The chemical problem at this site is that greasy and charged groups lie side by side. The target, a DUF6984 domain-containing protein from Acinetobacter vivianii, presents strands and loops on which Phe60, Ile78, Phe95, Val97 and Phe99 share the surface with acids such as Asp40, Glu62, Glu91 and Asp93. A binder has to cover nonpolar surface without leaving buried charges unpaired.

Target sequence: MKRLLKSGEKDFIFSMLDKINRKDYLSKIFDLVYVNEANDGGMGGLTFFIENNSDFDRSFGEVLVSVEFYDFDKIKVIATLNLDNKNQLYELDIFKVDFSPLSHPLDNSYRIERILD

The starting design is a helical minibinder of 94 residues, which meets the target through helices 1 and 3.

Starting sequence: NEDDEERSNEADFEFIEEIASIFAEVLERIKKLSPDGDDELKKEVLESFKEIEELMKLIKEADDPRRRKILMYQLKKLVKITGRLLLELKESRR

Folding the sequences together gives this model.
Amino acid sequence: MKRLLKSGEKDFIFSMLDKINRKDYLSKIFDLVYVNEANDGGMGGLTFFIENNSDFDRSFGEVLVSVEFYDFDKIKVIATLNLDNKNQLYELDIFKVDFSPLSHPLDNSYRIERILD
Amino acid sequence: NEDDEERSNEADFEFIEEIASIFAEVLERIKKLSPDGDDELKKEVLESFKEIEELMKLIKEADDPRRRKILMYQLKKLVKITGRLLLELKESRR
């Protein structure tokens, strides 16, 4: 179901973008961004909607940034921010390595341990 | 940007090694499941493992960084689907 990006999610994505000096994506995107929650078993993944992208099928284009953090249950989580084939924000991929749900909503209570590039 | 490409390749291989470790543990659990139960779900899981192994091989063999990134994306999607099937299988067999 389409919804607005939550403030915690925005904060976490900002932290990811800050790691690669790309805060400019945040200012361009967040005024217009709706998301769907990914069907990923509650890991916290999101797909981004871009208005007026009507005539082209969106597909994965490029990884913008990937980071590693740990959930409160100590399980490794990899968050990856992906761009589409037109270089627009496409997806936040959350991969918790034991496939269980994220134990806390995505926000800056999670500390990014390192960039995976 | 040869240094940037080298660092990206290292991150991809670290992810593949992590996935390999996870699947080794999961395969051990599947072998210990009762032979009774939902054979169709177990079959789906084993087929997914085959596809994942093929993707990992293709990623390791790929020379083109763009192709490798696309394969890594596909791998991540397939791994998440497989993980959810495993959780469903675990719940059905207790």

All structures and outcomes here come from a structural model, so they are plausible predictions that no experiment has verified. Each mutant is made from the running best and compared with it. Mutations always refer to the binder.

## Mutant 1

R66I+K69L+L87F changes helix 3, where Arg66 hydrogen-bonds to the target's Gly61 backbone, Lys69 pairs with its Glu62 and Leu87 rests on its Phe99. The combination is predicted to be harmless but no better, and the starting design stays. Ile66 has no lasting contact, Leu69 lies against the target's Phe60 and Glu62, and Phe87 meets its Ser100. New packing may offset the lost polar bonds.

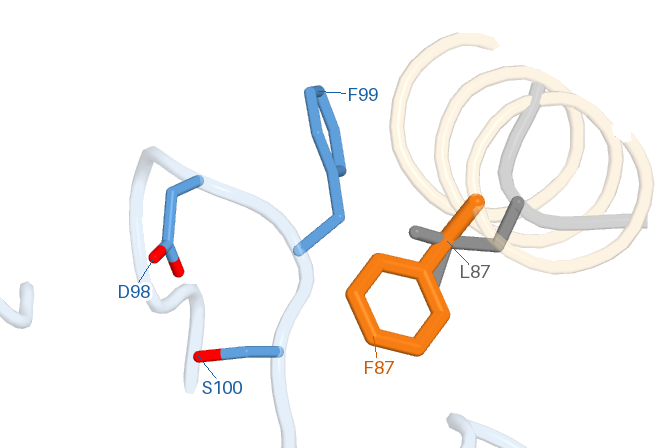
L87F near the target's Asp98, Phe99 and Ser100, with the old side chain gray, the new one orange and target residues blue. Dashes in these pictures mark polar contacts in a single prediction; some don't hold up in repeat predictions, and the text doesn't count them.

## Mutant 2

K69F alone replaces the lysine paired with the target's Glu62. This is a predicted loss, and it is dropped. The ring lies against the target's Glu62 and Val63, probably poor compensation for a salt bridge, since it covers an acid without pairing with it.

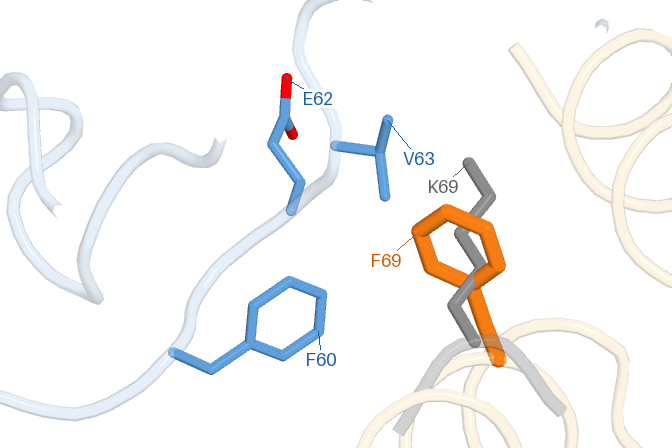
K69F with the target's Phe60, Glu62 and Val63.

## Mutant 3

E18D+L87Y shortens the acid paired with the target's Lys76 and replaces the leucine on its Phe99. The pair is predicted to stabilize the complex and becomes the running best. Asp18 loses the salt bridge, while Tyr87 spreads across the target's Phe99, Ser100 and Pro101. Broader coverage of that loop is a plausible cause, though neither mutation is tested alone.

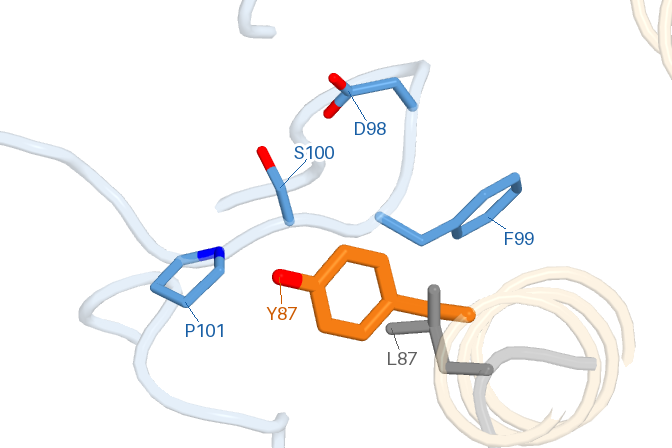
L87Y beside the target loop from Asp98 to Pro101.

## Mutant 4

In K69E+K76R+T82A, only the binder's Lys69 has a steady partner to give up, the target's Glu62. The set is predicted to be harmful and is discarded. Glu69 lies against the target's Phe60 and Glu62 and hydrogen-bonds to its Val63 backbone, while Arg76 and Ala82 find no regular partner. Putting acid beside acid may cost something, but the blame cannot be assigned.

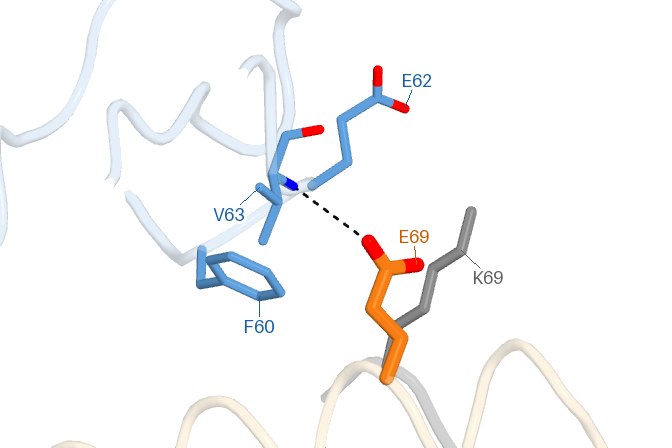
K69E with the target's Phe60, Glu62 and Val63.

## Mutant 5

R66K swaps one base for another at a position with no persistent target contact in the running best. The prediction is neither gain nor loss, so arginine stays. Lys66 is equally unengaged, which probably explains the indifference.

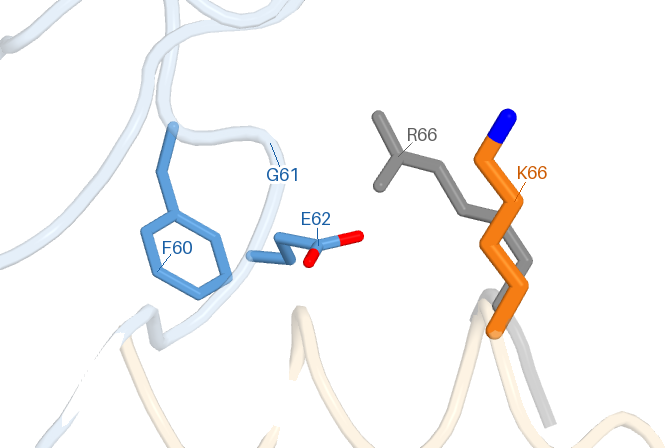
R66K near the target's Phe60, Gly61 and Glu62.

## Mutant 6

F15Y+K69E+Y73H alters both contacting helices. Phe15 has no steady partner, Lys69 pairs with the target's Glu62, and Tyr73 lies on its Phe60 and Glu91, hydrogen-bonding to the acid. The result is a predicted gain, and all three mutations are carried forward.

The binder shifts. Tyr15 settles on the target's Ile78 and Phe95, Glu69 bonds to its Val63 backbone, and His73 keeps the Phe60 contact and the Glu91 bond. The binder's Ala11 and Glu14 now reach the target's Leu116 and Lys76, respectively, although Lys77 and Lys80 on helix 3 lose some polar contacts. Better seating of helix 1 may be the benefit. K69E also appeared in a losing mutant, so its value may depend on its company.

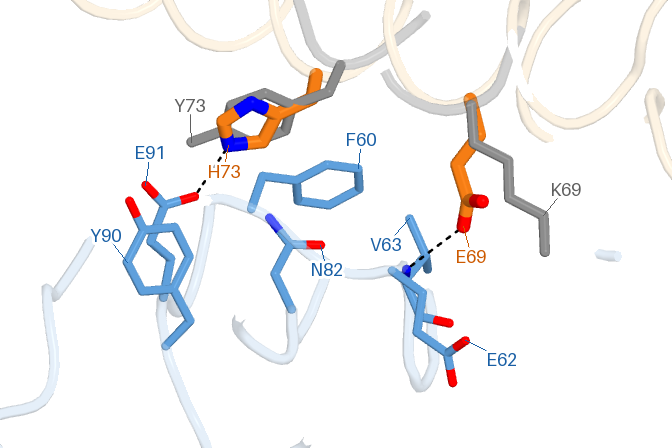
Y73H and K69E with target residues including Phe60, Glu62, Val63 and Glu91.

## Mutant 7

I19Y+I22F+R29L runs along helix 1, where Ile19 touches the target's Phe95, Ile22 its Asp98 and Phe99, and Arg29 bonds to its Asp98 backbone. A large predicted loss rules it out. The pose shifts, both new rings rest on the target's Phe99, and Leu29 holds nothing. The rings may be too bulky to sit where the isoleucines did, and leucine cannot replace arginine's hydrogen bond.

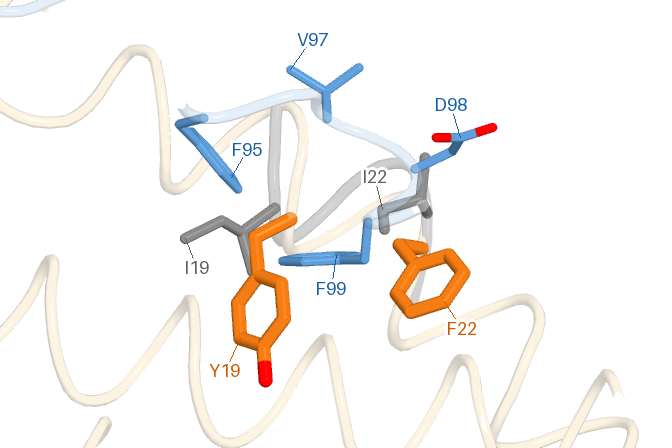
I22F and I19Y with the target's Phe95, Val97, Asp98 and Phe99.

## Mutant 8

S8R+R84M+Y87L replaces a serine grazing the target's Asp117, an arginine against its Asn39 and a tyrosine now on its Gly41. Together they are predicted to destabilize the complex severely, and none is kept. Arg8 touches the target's Asp117, Met84 its Asn39 and Asp40, and Leu87 its Phe99, while helix 1 loses contacts with the target's Val97 and Asp98. Removing polar side chains beside the acidic Asp40 loop may be the trouble.

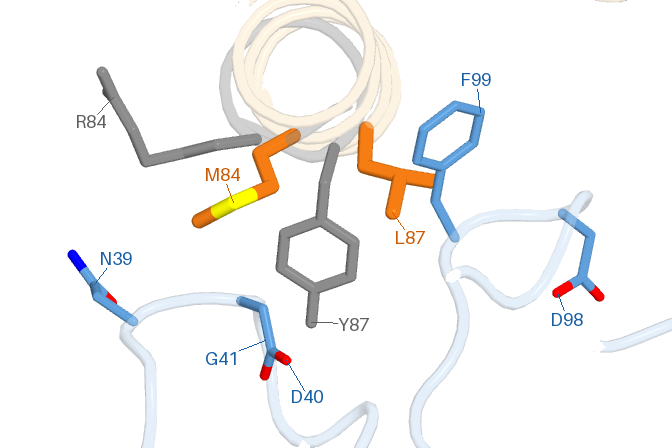
R84M and Y87L near the target's Asn39, Asp40, Gly41 and Phe99, with the old binder laid onto the new pose.

## Mutant 9

Y15W+D18L+F49D changes the tyrosine on the target's Ile78 and Phe95, the aspartate that now touches its Val97 and pairs with its Lys76, and a helix 2 phenylalanine on its Phe99. This is predicted to be harmful and is set aside. In a shifted pose, Trp15 keeps the tyrosine's partners, Leu18 retains only the Val97 contact, and Asp49 makes none. The lost salt bridge and lost aromatic packing are both reasonable suspects.

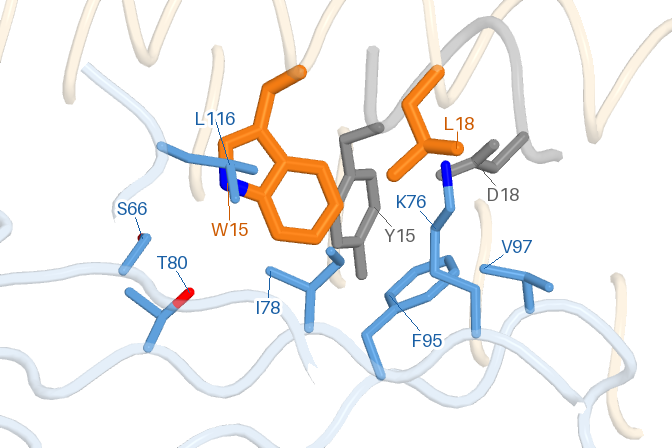
Y15W and D18L with target residues including Lys76, Ile78, Phe95 and Val97.

## Mutant 10

T82L+G83H enlarges two neighbors: Thr82 touches the target's Phe99, and Gly83 just brushes its Asp40, Gly41, Met43 and Phe99. The predicted loss is large, and the mutant is rejected. The model cannot place the binder reliably, so new contacts cannot be read. Crowding is a likely cause, since the glycine already lies close to the target without a side chain.

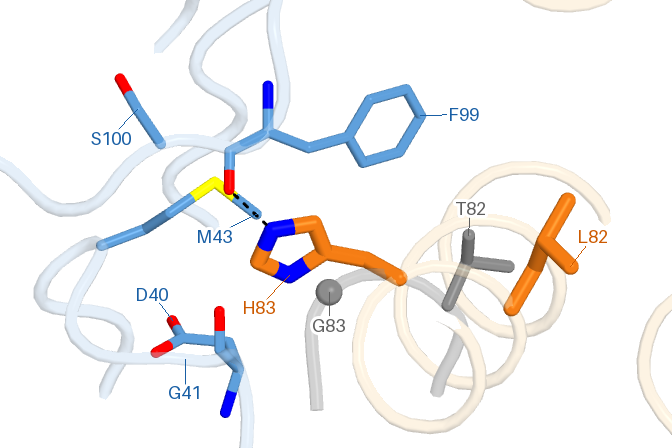
G83H and T82L near the target's Asp40, Gly41, Met43 and Phe99.

## Mutant 11

E69N replaces the glutamate that lies against the target's Phe60 and Glu62 and bonds to its Val63 backbone. This single mutation is predicted to be very harmful, so glutamate stays. Asn69 only skims the target's Phe60, the pose shifts, and the binder's Asp18 and Ile22 lose packing contacts. Asparagine is probably too short to make the backbone bond, which seems to help position the whole binder.

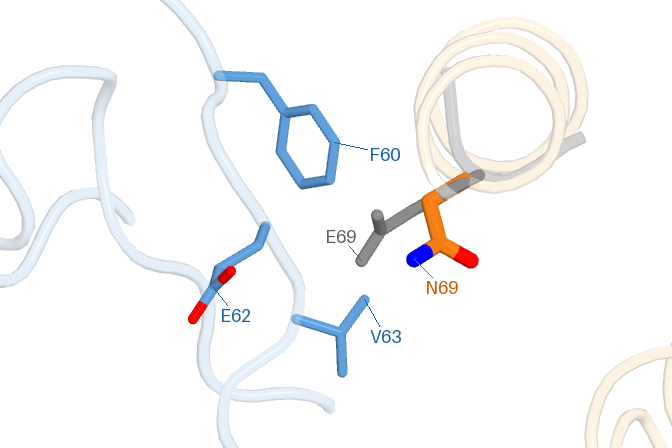
E69N with the target's Phe60, Glu62 and Val63.

## Mutant 12

D18H+F49Q+R84H replaces the binder residues that meet, respectively, the target's Lys76 and Val97, its Phe99, and its Asn39. The outcome is a predicted loss, leaving the running best unchanged. His18 and Gln49 have no lasting partners, while His84 touches the target's Gly41 and bonds to its Phe99 backbone. The pose shifts and the binder's Ala11 and Glu14 lose their partners, suggesting a loosened helix 1.

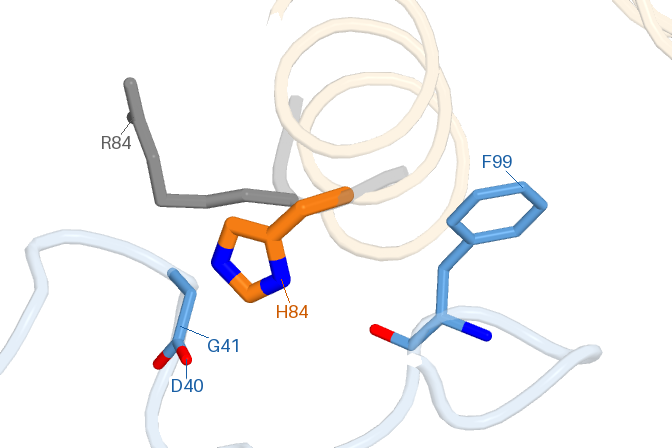
R84H near the target's Asp40, Gly41 and Phe99, with the old binder laid onto the new pose.

## Mutant 13

K76R concerns the binder's own Lys76, which touches the target's Asp93 without forming a salt bridge. The swap is predicted to be helpful and joins the running best. Arg76 forms that bridge and also lies against the target's Thr80, probably thanks to its longer reach and broad guanidinium group. The same mutation found no partner in mutant 4, so it seems to need the pose adopted since then.

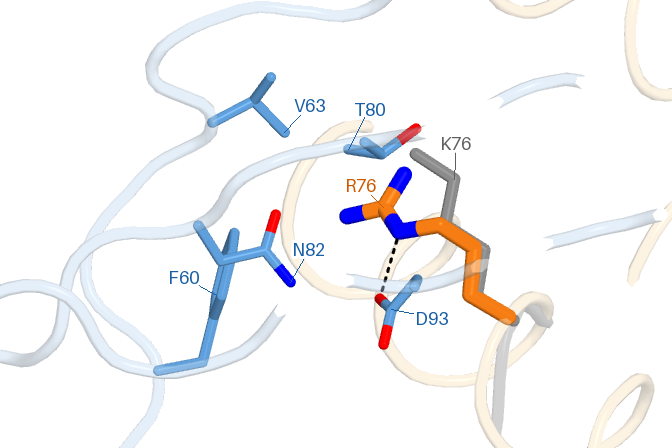
K76R with target residues including Thr80, Asn82 and Asp93.

## Mutant 14

Y15E+H73Y puts an acid in place of the ring on the target's Ile78 and Phe95, and restores tyrosine where histidine meets its Phe60 and Glu91. The pair is predicted to destabilize the complex greatly and is dropped. Tyr73 keeps both partners, but Glu15 loses its hold, as do the binder's Ala11 and Glu14. That points to position 15, where a carboxylate is ill suited to a nonpolar patch, though it is not isolated.

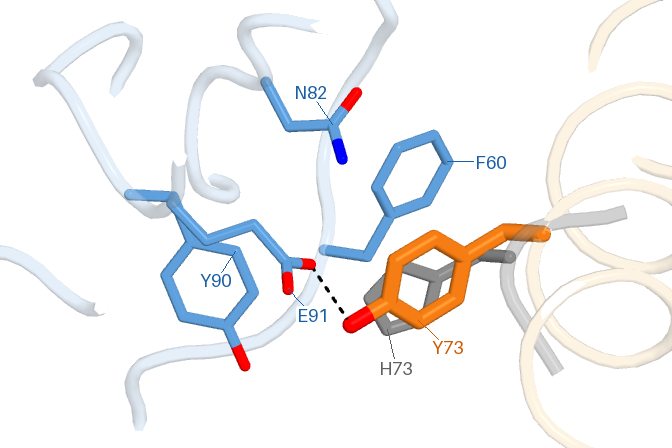
H73Y with the target's Phe60, Asn82, Tyr90 and Glu91.

## Mutant 15

F49Y+R66H+E69R alters the ring on the target's Phe99, the arginine now bonded to its Gly61 backbone, and the glutamate bonded to its Val63 backbone. Here the predicted loss is large, and nothing is carried forward. Tyr49 disengages, while His66 and Arg69 make only glancing contacts. Arginine might seem a natural partner for the target's Glu62, but no salt bridge forms, and losing both backbone bonds probably hurts.

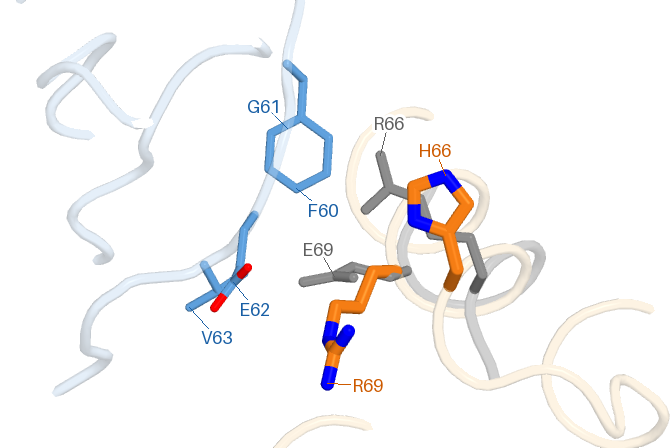
E69R and R66H beside the target's Phe60, Gly61, Glu62 and Val63.

## Mutant 16

R84T shortens the arginine lying against the target's Asn39 and Asp40. It is predicted to be harmful, so arginine remains. Thr84 hydrogen-bonds to the target's backbone at Asn39, Asp40 and Gly41, but the binder's Arg29 loses its backbone bond and Arg76 its salt bridge. The local bonds may come at the expense of the fit elsewhere, and a positive charge beside an acidic loop is gone.

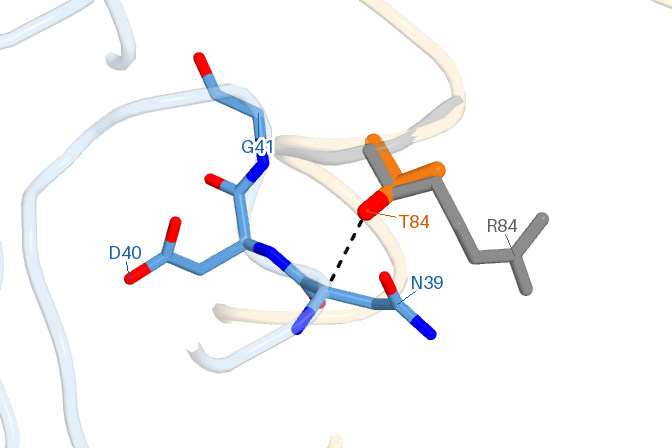
R84T with the target's Asn39, Asp40 and Gly41.

## Mutant 17

D18N+E69P+G83M removes the charge paired with the target's Lys76, the side chain bonded to its Val63 backbone, and the glycine close to its Asp40 loop. The mutant is predicted to be severely harmful and is discarded. The binder docks differently, with Asn18 at the target's Arg114 and Ile115, Met83 at its Ser66, and Pro69 unengaged. Proline may distort helix 3, and methionine probably cannot fit the glycine's space.

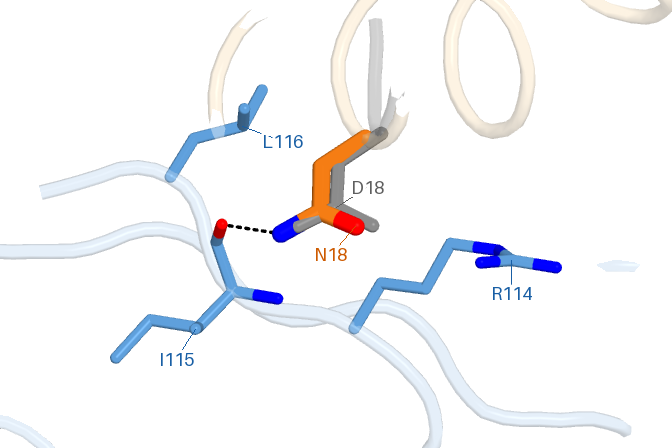
D18N near the target's Arg114, Ile115 and Leu116, with the old binder laid onto the new pose.

## Mutant 18

S8R+F23V+K80Q replaces a serine grazing the target's Asp117, a phenylalanine without steady target contact, and a lysine that touches its Asp40 and pairs with its Asp93. This brings a predicted gain and a new running best.

Arg8 forms a salt bridge with the target's Asp117, Val23 stays unengaged, and Gln80 keeps the Asp40 contact while hydrogen-bonding to Asp93. The binder's Arg76 adds a bond to the target's Asn82, and its Lys77 pairs with the target's Glu91. A neutral residue at 80 may ease crowding among these bases. S8R also appeared in the losing mutant 8, without the salt bridge, so it cannot take the credit alone.

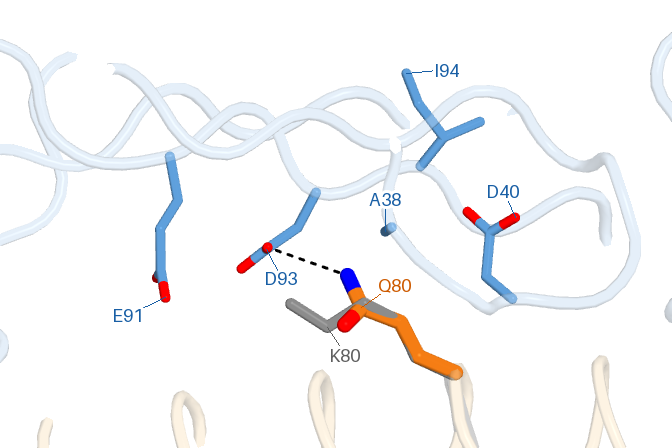
K80Q with target residues including Asp40, Glu91 and Asp93.

## Mutant 19

D39A+I70L+T82A changes a loop aspartate with no regular partner, an isoleucine skimming the target's Phe60, and the threonine on its Phe99. The set is predicted to be harmless, with no gain, and is not adopted. Ala39 stays unengaged, Leu70 rests on the target's Phe60, and Ala82 still touches its Phe99. These modest swaps apparently leave the fit intact.

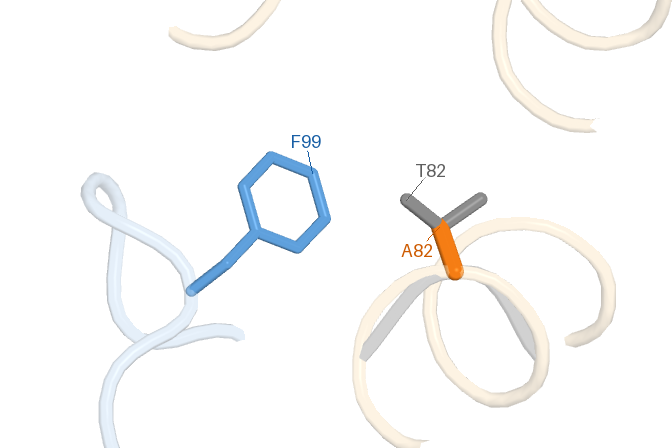
T82A beside the target's Phe99.

## What this target wants

The best design overall is mutant 18, which carries S8R+F15Y+E18D+F23V+K69E+Y73H+K76R+K80Q+L87Y. It shows a large predicted gain over the start, with a confidently modelled interface.

Final sequence: NEDDEERRNEADFEYIEDIASIVAEVLERIKKLSPDGDDELKKEVLESFKEIEELMKLIKEADDPRRREILMHQLRKLVQITGRLLYELKESRR

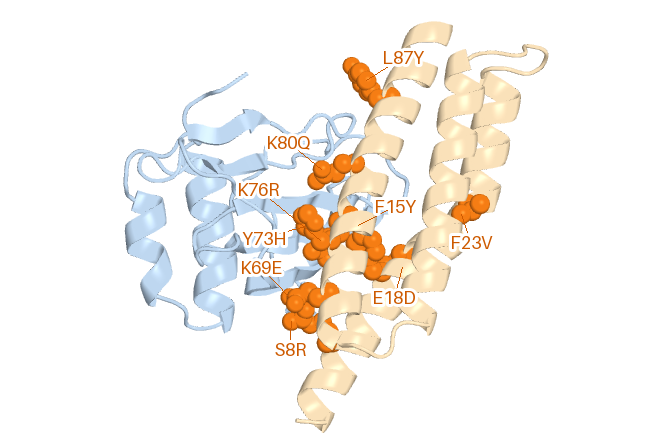
The final complex, with the target pale blue, the binder pale orange and side chains that differ from the start as orange spheres.

The predictions favor a nonpolar center: an aromatic ring at binder position 15 over the target's Ile78 and Phe95, isoleucines at 19 and 22, and Phe49, Val79 and Leu86 around the target's Phe99. Small residues suit positions 82 and 83, with Tyr87 beyond them.

Around that center, they favor polar side chains with the right reach. The binder's Glu69 bonds to the target's Val63 backbone, and its Arg76 pairs with the target's Asp93; single mutations support both choices, as they do Arg84 beside the target's Asp40. With less direct evidence, the binder's His73, Lys77 and Gln80 serve the target's Glu91 and Asp93, Glu14 and Asp18 its Lys76, and Arg8 its Asp117.

The predictions disfavor shortening Glu69 or Arg84 and, judging from combined mutations, bulk at 83, rings at 19 and 22, an acid at 15 and polar replacements for Phe49. Above all, they argue against choosing by charge alone or accepting a new local bond that unseats the rest of the interface.